# Designing a minibinder for prokineticin Bm8-b

How can a small protein grip a site made mostly of loops, where oily side chains sit beside backbone groups that need hydrogen-bond partners? This is the problem that prokineticin Bm8-b, from Bombina maxima, poses for an 88-residue minibinder.

Target sequence: AVITGVRDRDAQCGSGTCCAASAFSRNIRFCVPLGNNGEECHPASHKVPYNGKRLSSLCPCNTGLTCSKSGEKYQCS

Starting binder: GLRVTFIKIDLPLDFFLSELKDADYVKINDQEKVKKAKKDVKDVPEEFKNIDVEKYEIYLFKLKGSNNRILLFQDKKSKKIRMIFFQN

Predicted structure:
């Protein structure tokens, strides 16, 4: 899918997304889909909605999924 | 593997040049270089298929500390910016 628009905080994003930092600039954020099964996640991610400016390029896992360690990485499952 | 992200951004070019000041970039004026930059991209959205050097100002950024690249193109008339972000 195509990411449209720059945002600052989760409140500016629709359901099923979070306002994640871009991988190329900590000052640029996009509404990015929540992590689905098998996608990488960060175990310390703030729950949606987070009122601050996210510093991670990874959103929390989607509803019903948990960010758990799988081998060397954390993944939604 | 290669991860490709397609992004439409409604921010000025100067802002991006400032935010990406630590990246080396070149301006692309050659249609064949545009084609080469996109050659391995699958499932290209319609809005990103026809990047014409006559219609767009085109920049290729190489991000420091990685093999990541950004192909940025700005419509010369509307000034709207689209980006293709390549992550290895």
């Amino acid at each position: 899918a195509v990411i449209t628009g720059v945002r600052d905080r989760d409140a500016q994003c629709g359901s099923g997304t979070c306002c994640a930092a871009s991988a190329f600039s900590r000052n640029i954020r996009f509404c990015v889909p929540l992590g689905n099964n098998g996608e990488e996640c960060h175990p310390a991610s703030h729950k949606v909605p987070y009122n601050g400016k996210r510093l991670s390029s990874l959103c929390p896992c989607n509803t019903g999924l948990t960010c758990s360690k799988s081998g060397e990485k954390y993944q939604c499952s | 593997g290669l991860r490709v992200t397609f992004i439409k951004i409604d921010l000025p070019l100067d802002f991006f040049l400032s935010e990406l000041k630590d990246a080396d970039y070149v301006k692309i004026n050659d249609q064949e270089k545009v084609k080469k930059a996109k050659k391995d991209v699958k499932d290209v959205p319609e809005e990103f298929k026809n990047i014409d050097v006559e219609k767009y100002e085109i920049y290729l950024f190489k991000l420091k500390g990685s093999n990541n690249r950004i192909l940025l193109f700005q419509d010369k008339k509307s000034k709207k910016i689209r980006m293709i972000f390549f992550q290895n």

Nothing here is measured: the structures are computed, and the effect of each mutation is inferred from the predicted interface.

At the start, the binder's first strand pairs with the backbone of target I3 and G5. Its first helix lies against target I28, while L20, I70, M83 and F85 gather around target F24. Residues belong to the binder unless marked as the target's. Each trial mutates the parent sequence, the best design so far, and its mutations are kept only if it ranks higher.

## The sheet face and the first strand

Trial 1. What do I58T, I70L and F85Q do to the starting design?

Result: The design ranks slightly higher and becomes the parent sequence. On strand 5, Q85 keeps the contacts of F85 with target A23 and F24, and its amide adds a hydrogen bond to the target A23 backbone, which may explain the gain. L70 on strand 4 still meets target F24, while position 58 makes no steady contact.

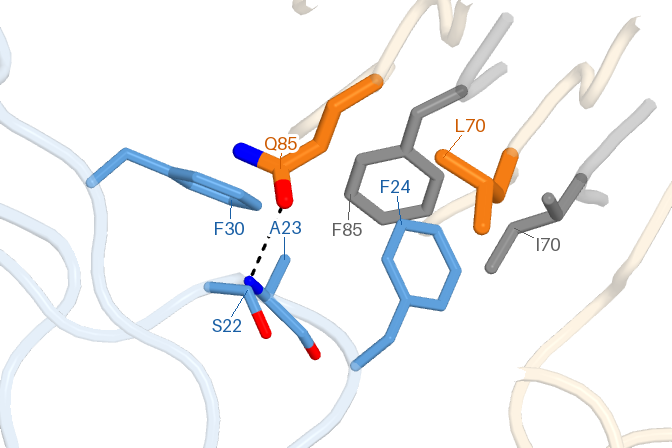
F85Q and I70L near target A23 and F24, with old side chains gray, new ones orange and target residues blue. In every panel, a dashed line is a polar contact in that particular model; only those that persist from model to model count as bonds in the text.

Trial 2. How does the parent sequence respond to F6R, L70Y and Q85I?

Result: It is predicted to bind far more weakly, with no reliable placement on the target. Isoleucine cannot form the side-chain hydrogen bond of Q85, and tyrosine may crowd target F24. F6 pairs with target I3 through its backbone, so the part played by arginine is unclear.

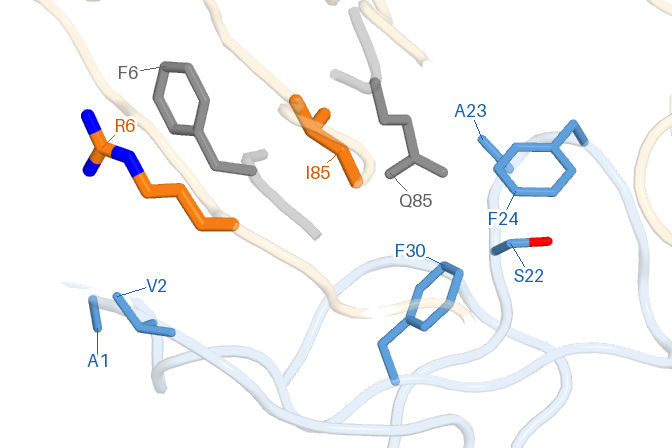
F6R and Q85I with target A1, V2, A23 and F24.

Trial 3. What follows from R3Y, I7N and K8E, all on strand 1?

Result: The design ranks far lower, and its binding mode is uncertain. R3Y removes the charge that forms a salt bridge with target E39. I7N puts a polar amide where isoleucine lies against target F30, plausibly a poor match for that oily ring.

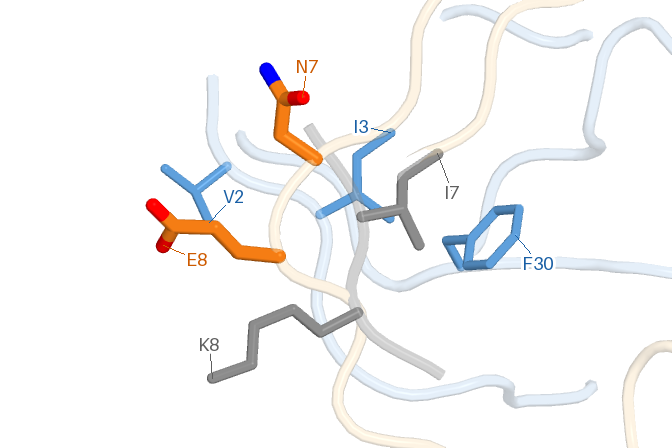
K8E and I7N with target V2, I3 and F30.

Trial 4. How do R3A, I7Y and L20I compare with the parent sequence?

Result: Predicted binding is about the same, so they are not kept. A3 loses the salt bridge to target E39, but Y7 reaches target I3 as well as F30, and I20 still meets target F24. D10 gains a salt bridge to target R7, so gains may offset losses.

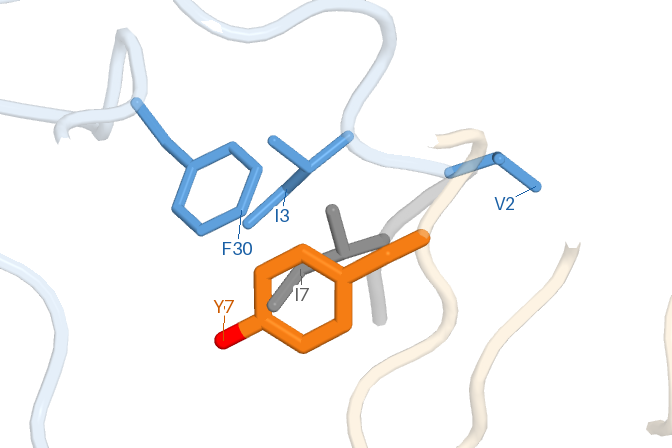
I7Y with target V2, I3 and F30.

Trial 5. What happens with T5H, K8E and K62L?

Result: The modelled interaction gets stronger, and all three carry forward. H5 retains the contact with target I3, and L62 only grazes target F24. E8 loses contact with target V2 but keeps the backbone bonds to target I3 and G5. These contacts do not clearly explain the gain, though the outcome suggests that K8E alone does not account for trial 3.

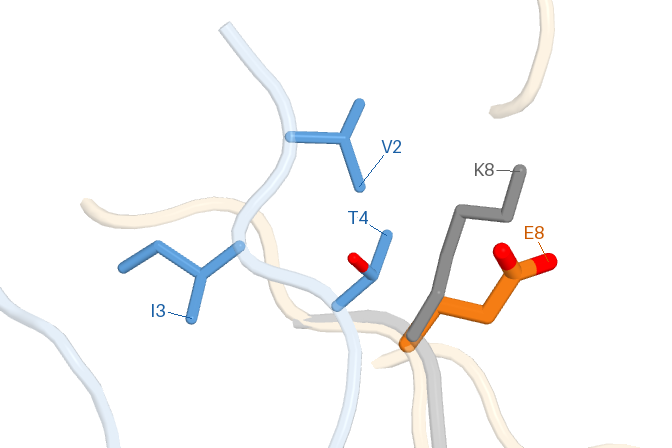
K8E with target V2, I3 and T4.

## The target loop from S22 to I28

Trial 6. Where do L2E, I9L and E19Q leave the design?

Result: It is predicted to bind more tightly and becomes the parent sequence. On the helix, Q19 keeps hydrogen bonds to target S25 and N27 while losing contact with target R26. L9 touches target V6 and F30 more lightly than I9, H5 gains target V32, and position 2 has no steady partner. A neutral amide may suit this loop better than a carboxylate, but its effect is not isolated.

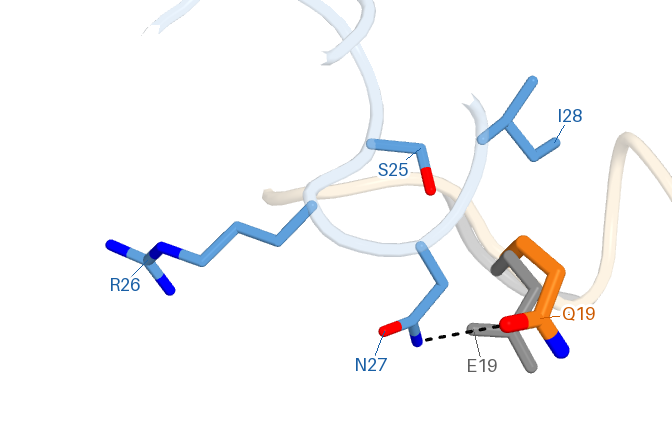
E19Q with target S25, R26, N27 and I28.

Trial 7. What is the effect of Q19F, P45L and L63M?

Result: The combination is computed to be strongly unfavorable, and no dependable complex emerges. Phenylalanine cannot replace the hydrogen bond from Q19 to target N27, which is one possible cause. Replacing L63 beside target F24, or the loop's P45, may also contribute.

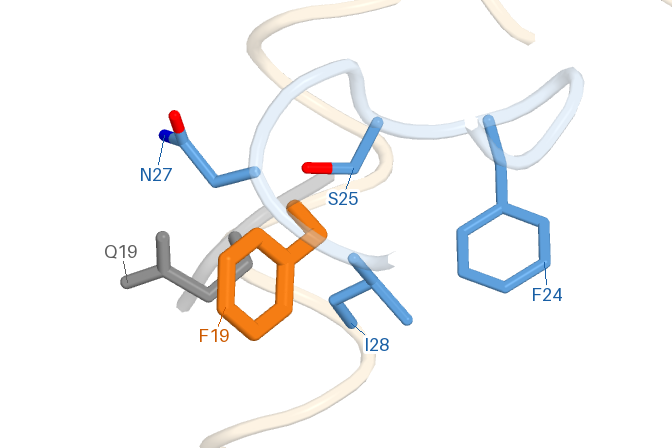
Q19F with target F24, S25, N27 and I28.

Trial 8. How does the design fare with L11K, L63K and Q85E?

Result: It is predicted to bind worse. K11 loses the leucine's contacts with target V6 and I28, and K63 loses target F24. E85 hydrogen-bonds to the target A23 backbone, but the binder shifts and Q19 gives up its bonds to target S25 and N27.

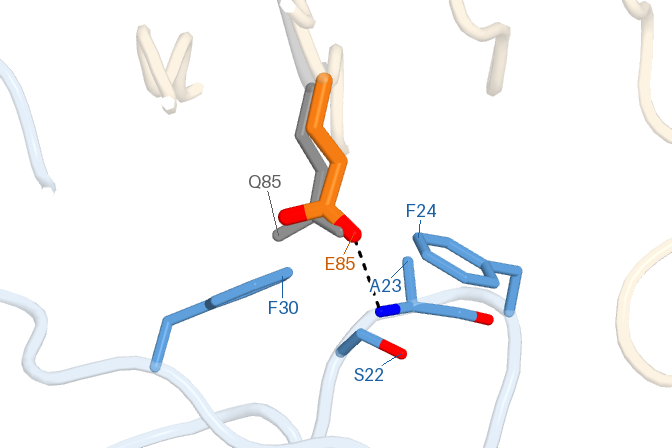
Q85E with target S22, A23, F24 and F30.

Trial 9. What if L11K and L63K come with K79G?

Result: The design ranks higher and becomes the parent sequence. K11 holds on to target V6, while K63 lies against target A23 and F24 and hydrogen-bonds to the former's backbone. Lysine can do both because its amine ends a long hydrocarbon chain. Position 79 makes no steady contact, so Q85E is the likelier liability in trial 8, although an indirect benefit from K79G remains possible.

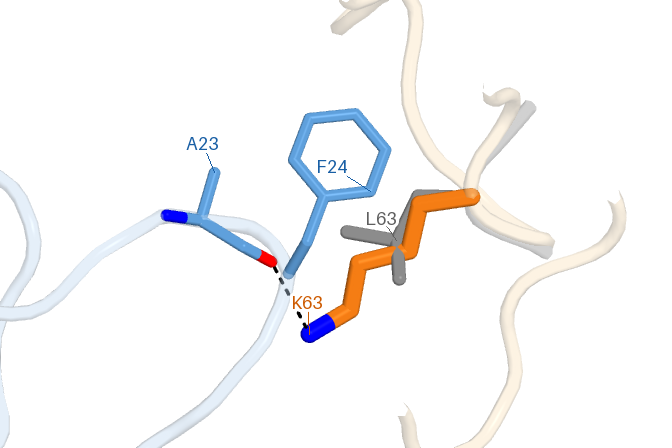
L63K with target A23 and F24.

Trial 10. What comes of E8Y, D10E and Q19M?

Result: The modelled interaction gets much weaker. M19 touches target F24, S25 and I28 but forms neither hydrogen bond of Q19. The binder shifts, Y8 loses the backbone bond to target G5, and E10 loses the hold of D10 on target G5 and V6. The loss of polar anchors in two places probably matters.

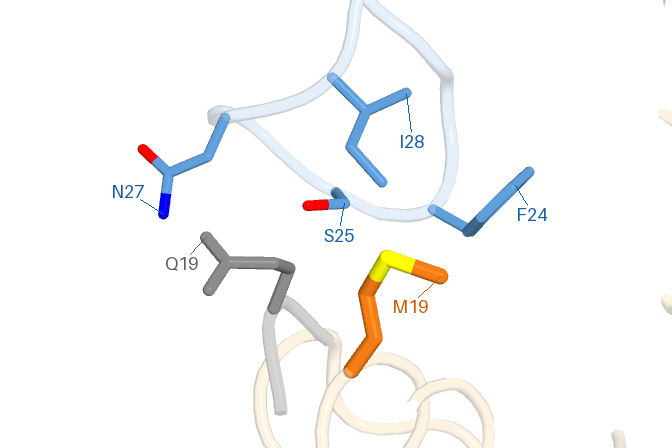
Q19M with target F24, S25, N27 and I28.

Trial 11. How do Q19E, Y56H and N68D affect the ranking?

Result: The design ranks lower. E19 bonds to target S25 but not to target N27, and D68 leaves target A23 and F24. F61 and K63 also lose target F24, while position 56 remains without a steady contact. Either new negative charge could be responsible.

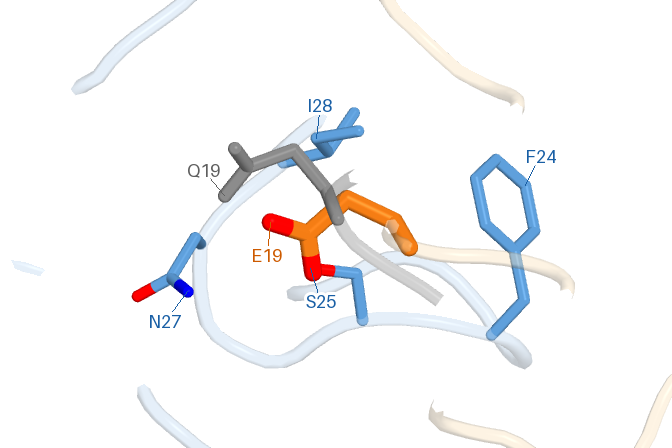
Q19E with target F24, S25, N27 and I28.

Trial 12. What is predicted for R3I, Q19W and R69L?

Result: Binding is expected to be far weaker, and the binder has no well-defined position. In the parent sequence, R3 touches target E39 and R69 skims target F24. Tryptophan may be too bulky for the place of Q19 beside target N27, but two positive charges disappear in the same trial.

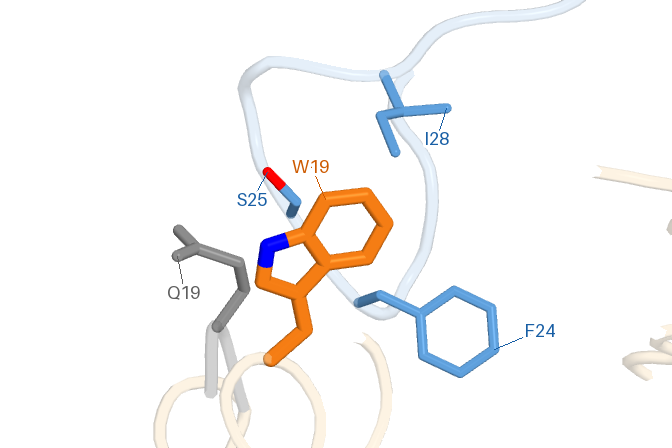
Q19W with target F24, S25 and I28, the old binder overlaid on the new pose.

## Along the target's N-terminal segment

Trial 13. What do I7V, P45L and L70V change?

Result: The design is predicted to bind much worse. V7 keeps target F30 but trades target I3 for T4, and F6 loses its backbone bond to target I3. L45 leaves target V2, and V70 scarcely reaches target F24. Valine may be too short at either position.

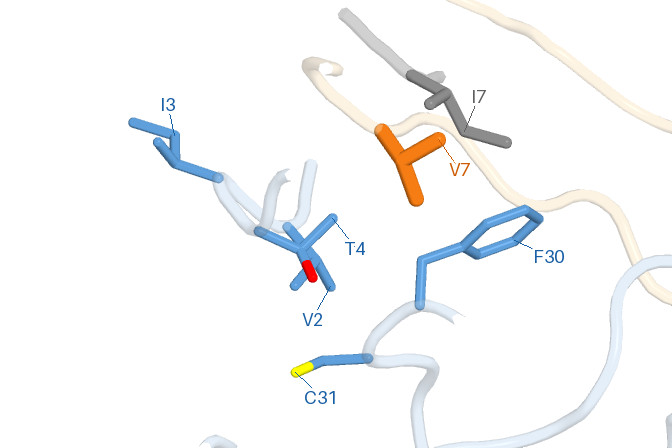
I7V with target V2, I3, T4 and F30.

Trial 14. How does the parent sequence take H5F, K21V and R69W?

Result: These mutations are computed to be highly unfavorable. F5 meets target I3 and V32 just as H5 does, and positions 21 and 69 lose only glancing contacts with target F24. These local changes hardly explain the large drop, though elsewhere D10 loses target G5 and V6, and K11 loses target V6.

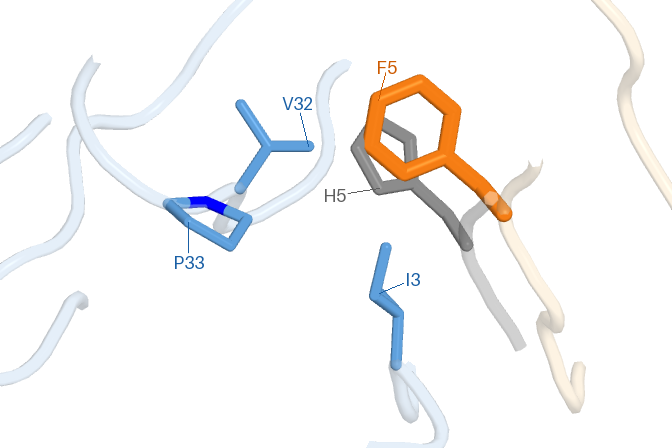
H5F with target I3, V32 and P33.

Trial 15. What happens with L9P, D10P and L70I?

Result: The design ranks far lower, without a trustworthy pose. In the parent sequence, L9 meets target F30 and D10 bonds to the target V6 backbone. Consecutive prolines restrict the chain and remove backbone NH groups, probably distorting this loop. I70 is a less likely cause, since the starting design accommodates it.

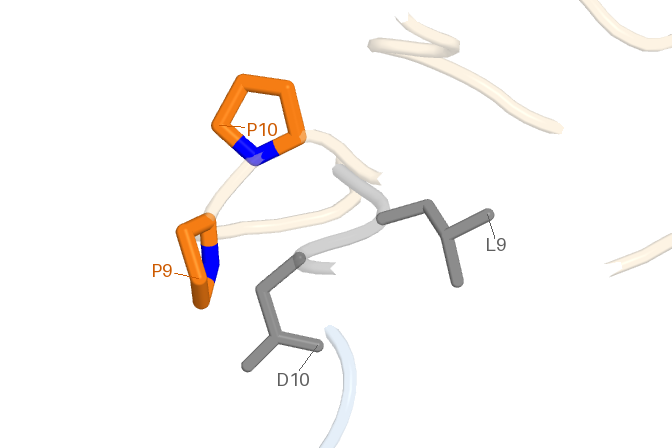
D10P and L9P, with the old binder overlaid on the new pose.

## Around target V6, N27 and F24

Trial 16. What follows when H5T, K11L and Q19E restore three starting residues?

Result: Predicted binding is much weaker. T5 keeps target I3 but loses target V32, L11 only brushes target V6, and D10 loses its bond to that residue. E19 bonds to the target R26 backbone in place of target S25 and N27. A new salt bridge from D22 to target R26 apparently does not compensate.

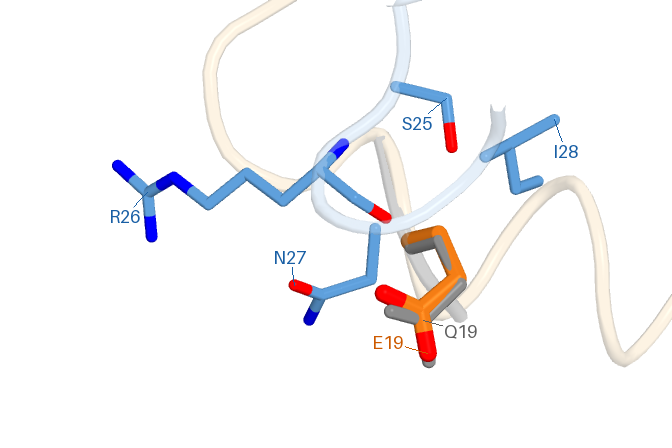
Q19E with target S25, R26, N27 and I28.

Trial 17. Where does a design with R3Y, F6Y and Q19L rank?

Result: It ranks far below the parent sequence. Y6 preserves the backbone pairing with target I3, but Y3 leaves target E39, and L19 touches target N27 without a hydrogen bond. L9, K11 and F15 lose target F30, V6 and I28 respectively, which suggests widespread loosening.

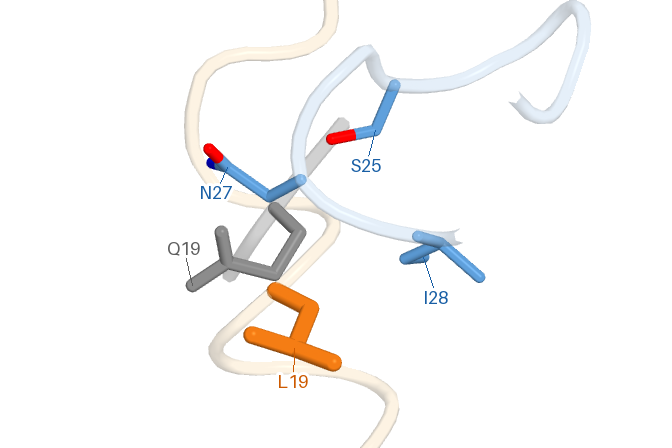
Q19L with target S25, N27 and I28.

Trial 18. What is the effect of D10W, K21V and L70N?

Result: The modelled interaction gets far weaker, and its geometry is unreliable. Tryptophan may not fit where the small D10 meets target G5 and V6, and asparagine takes a hydrophobic partner from target F24. K21 has little contact to lose, but K21V also appears in trial 14 and cannot be cleared.

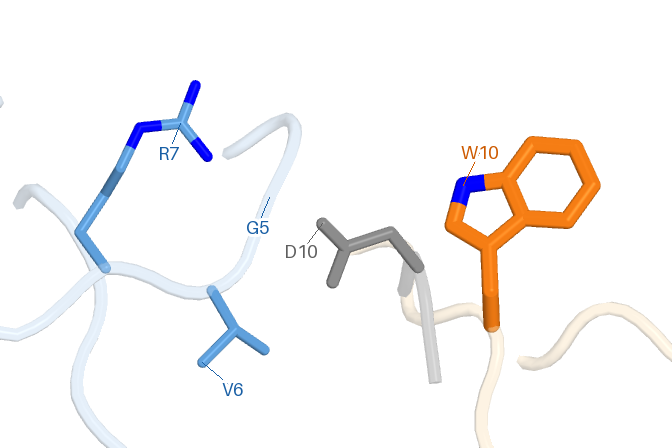
D10W with target G5, V6 and R7.

Trial 19. How do L70Y, Q85L and N88H fare?

Result: The design is predicted to bind far more weakly. Y70 adds hydrogen bonds to the backbone of target A23 and F24, and positions 85 and 88 lose only faint contacts. However, F15 and F16 lose target I28, and H5 loses target V32. As in trial 2, the larger ring may disturb the overall fit.

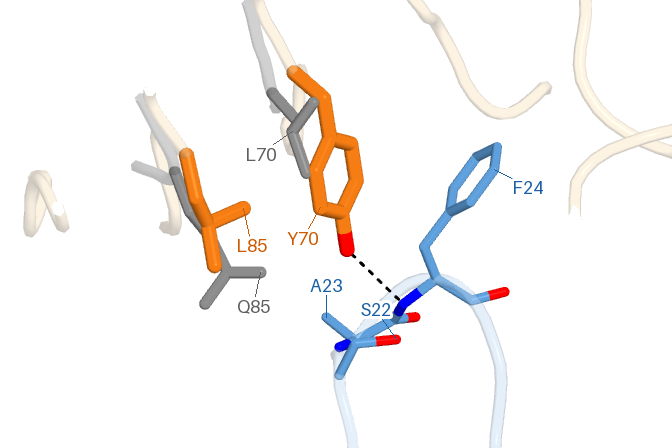
L70Y and Q85L with target S22, A23 and F24.

## The whole interface

The best design comes from trial 9 and ranks far above the start, with a confidently predicted interface. It carries L2E, T5H, K8E, I9L, L11K, E19Q, I58T, K62L, L63K, I70L, K79G and F85Q.

Final binder: GERVHFIELDKPLDFFLSQLKDADYVKINDQEKVKKAKKDVKDVPEEFKNIDVEKYETYLFLKKGSNNRLLLFQDKKSGKIRMIQFQN

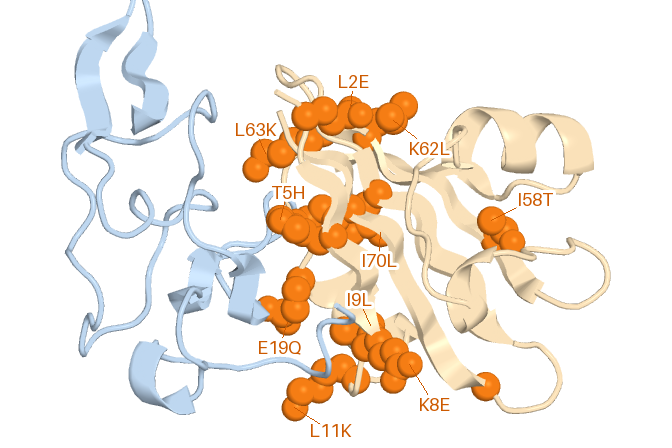
The final complex, with the target pale blue, the binder pale orange and side chains that differ from the start as orange spheres.

Because the mutations come in groups, single-position preferences are inferences. The predictions favor a first strand that pairs with target I3 and G5 through the backbone at positions 6 and 8. Alongside it, H5 covers target I3 and V32, and a sizeable hydrophobic side chain at position 7, isoleucine or perhaps tyrosine, covers target I3 and F30. In the following loop, the small, polar D10 bonds to the target V6 backbone.

On the helix, the predictions favor F15 and F16 against target I28, with glutamine at position 19 bonding to target S25 and N27. Around target F24, they favor the hydrophobic F61 and L70 together with K63 and N68, which offer contact surface and polar ends.

The predictions argue against combinations containing hydrophobic residues or a return to glutamate at position 19, asparagine or valine at 7, prolines at 9 and 10, or larger side chains at 10. The same holds for tyrosine, valine or asparagine at 70, and probably for glutamate at 85. Overall, they favor keeping the strand, helix and sheet contacts together over gaining a new bond at any one of them.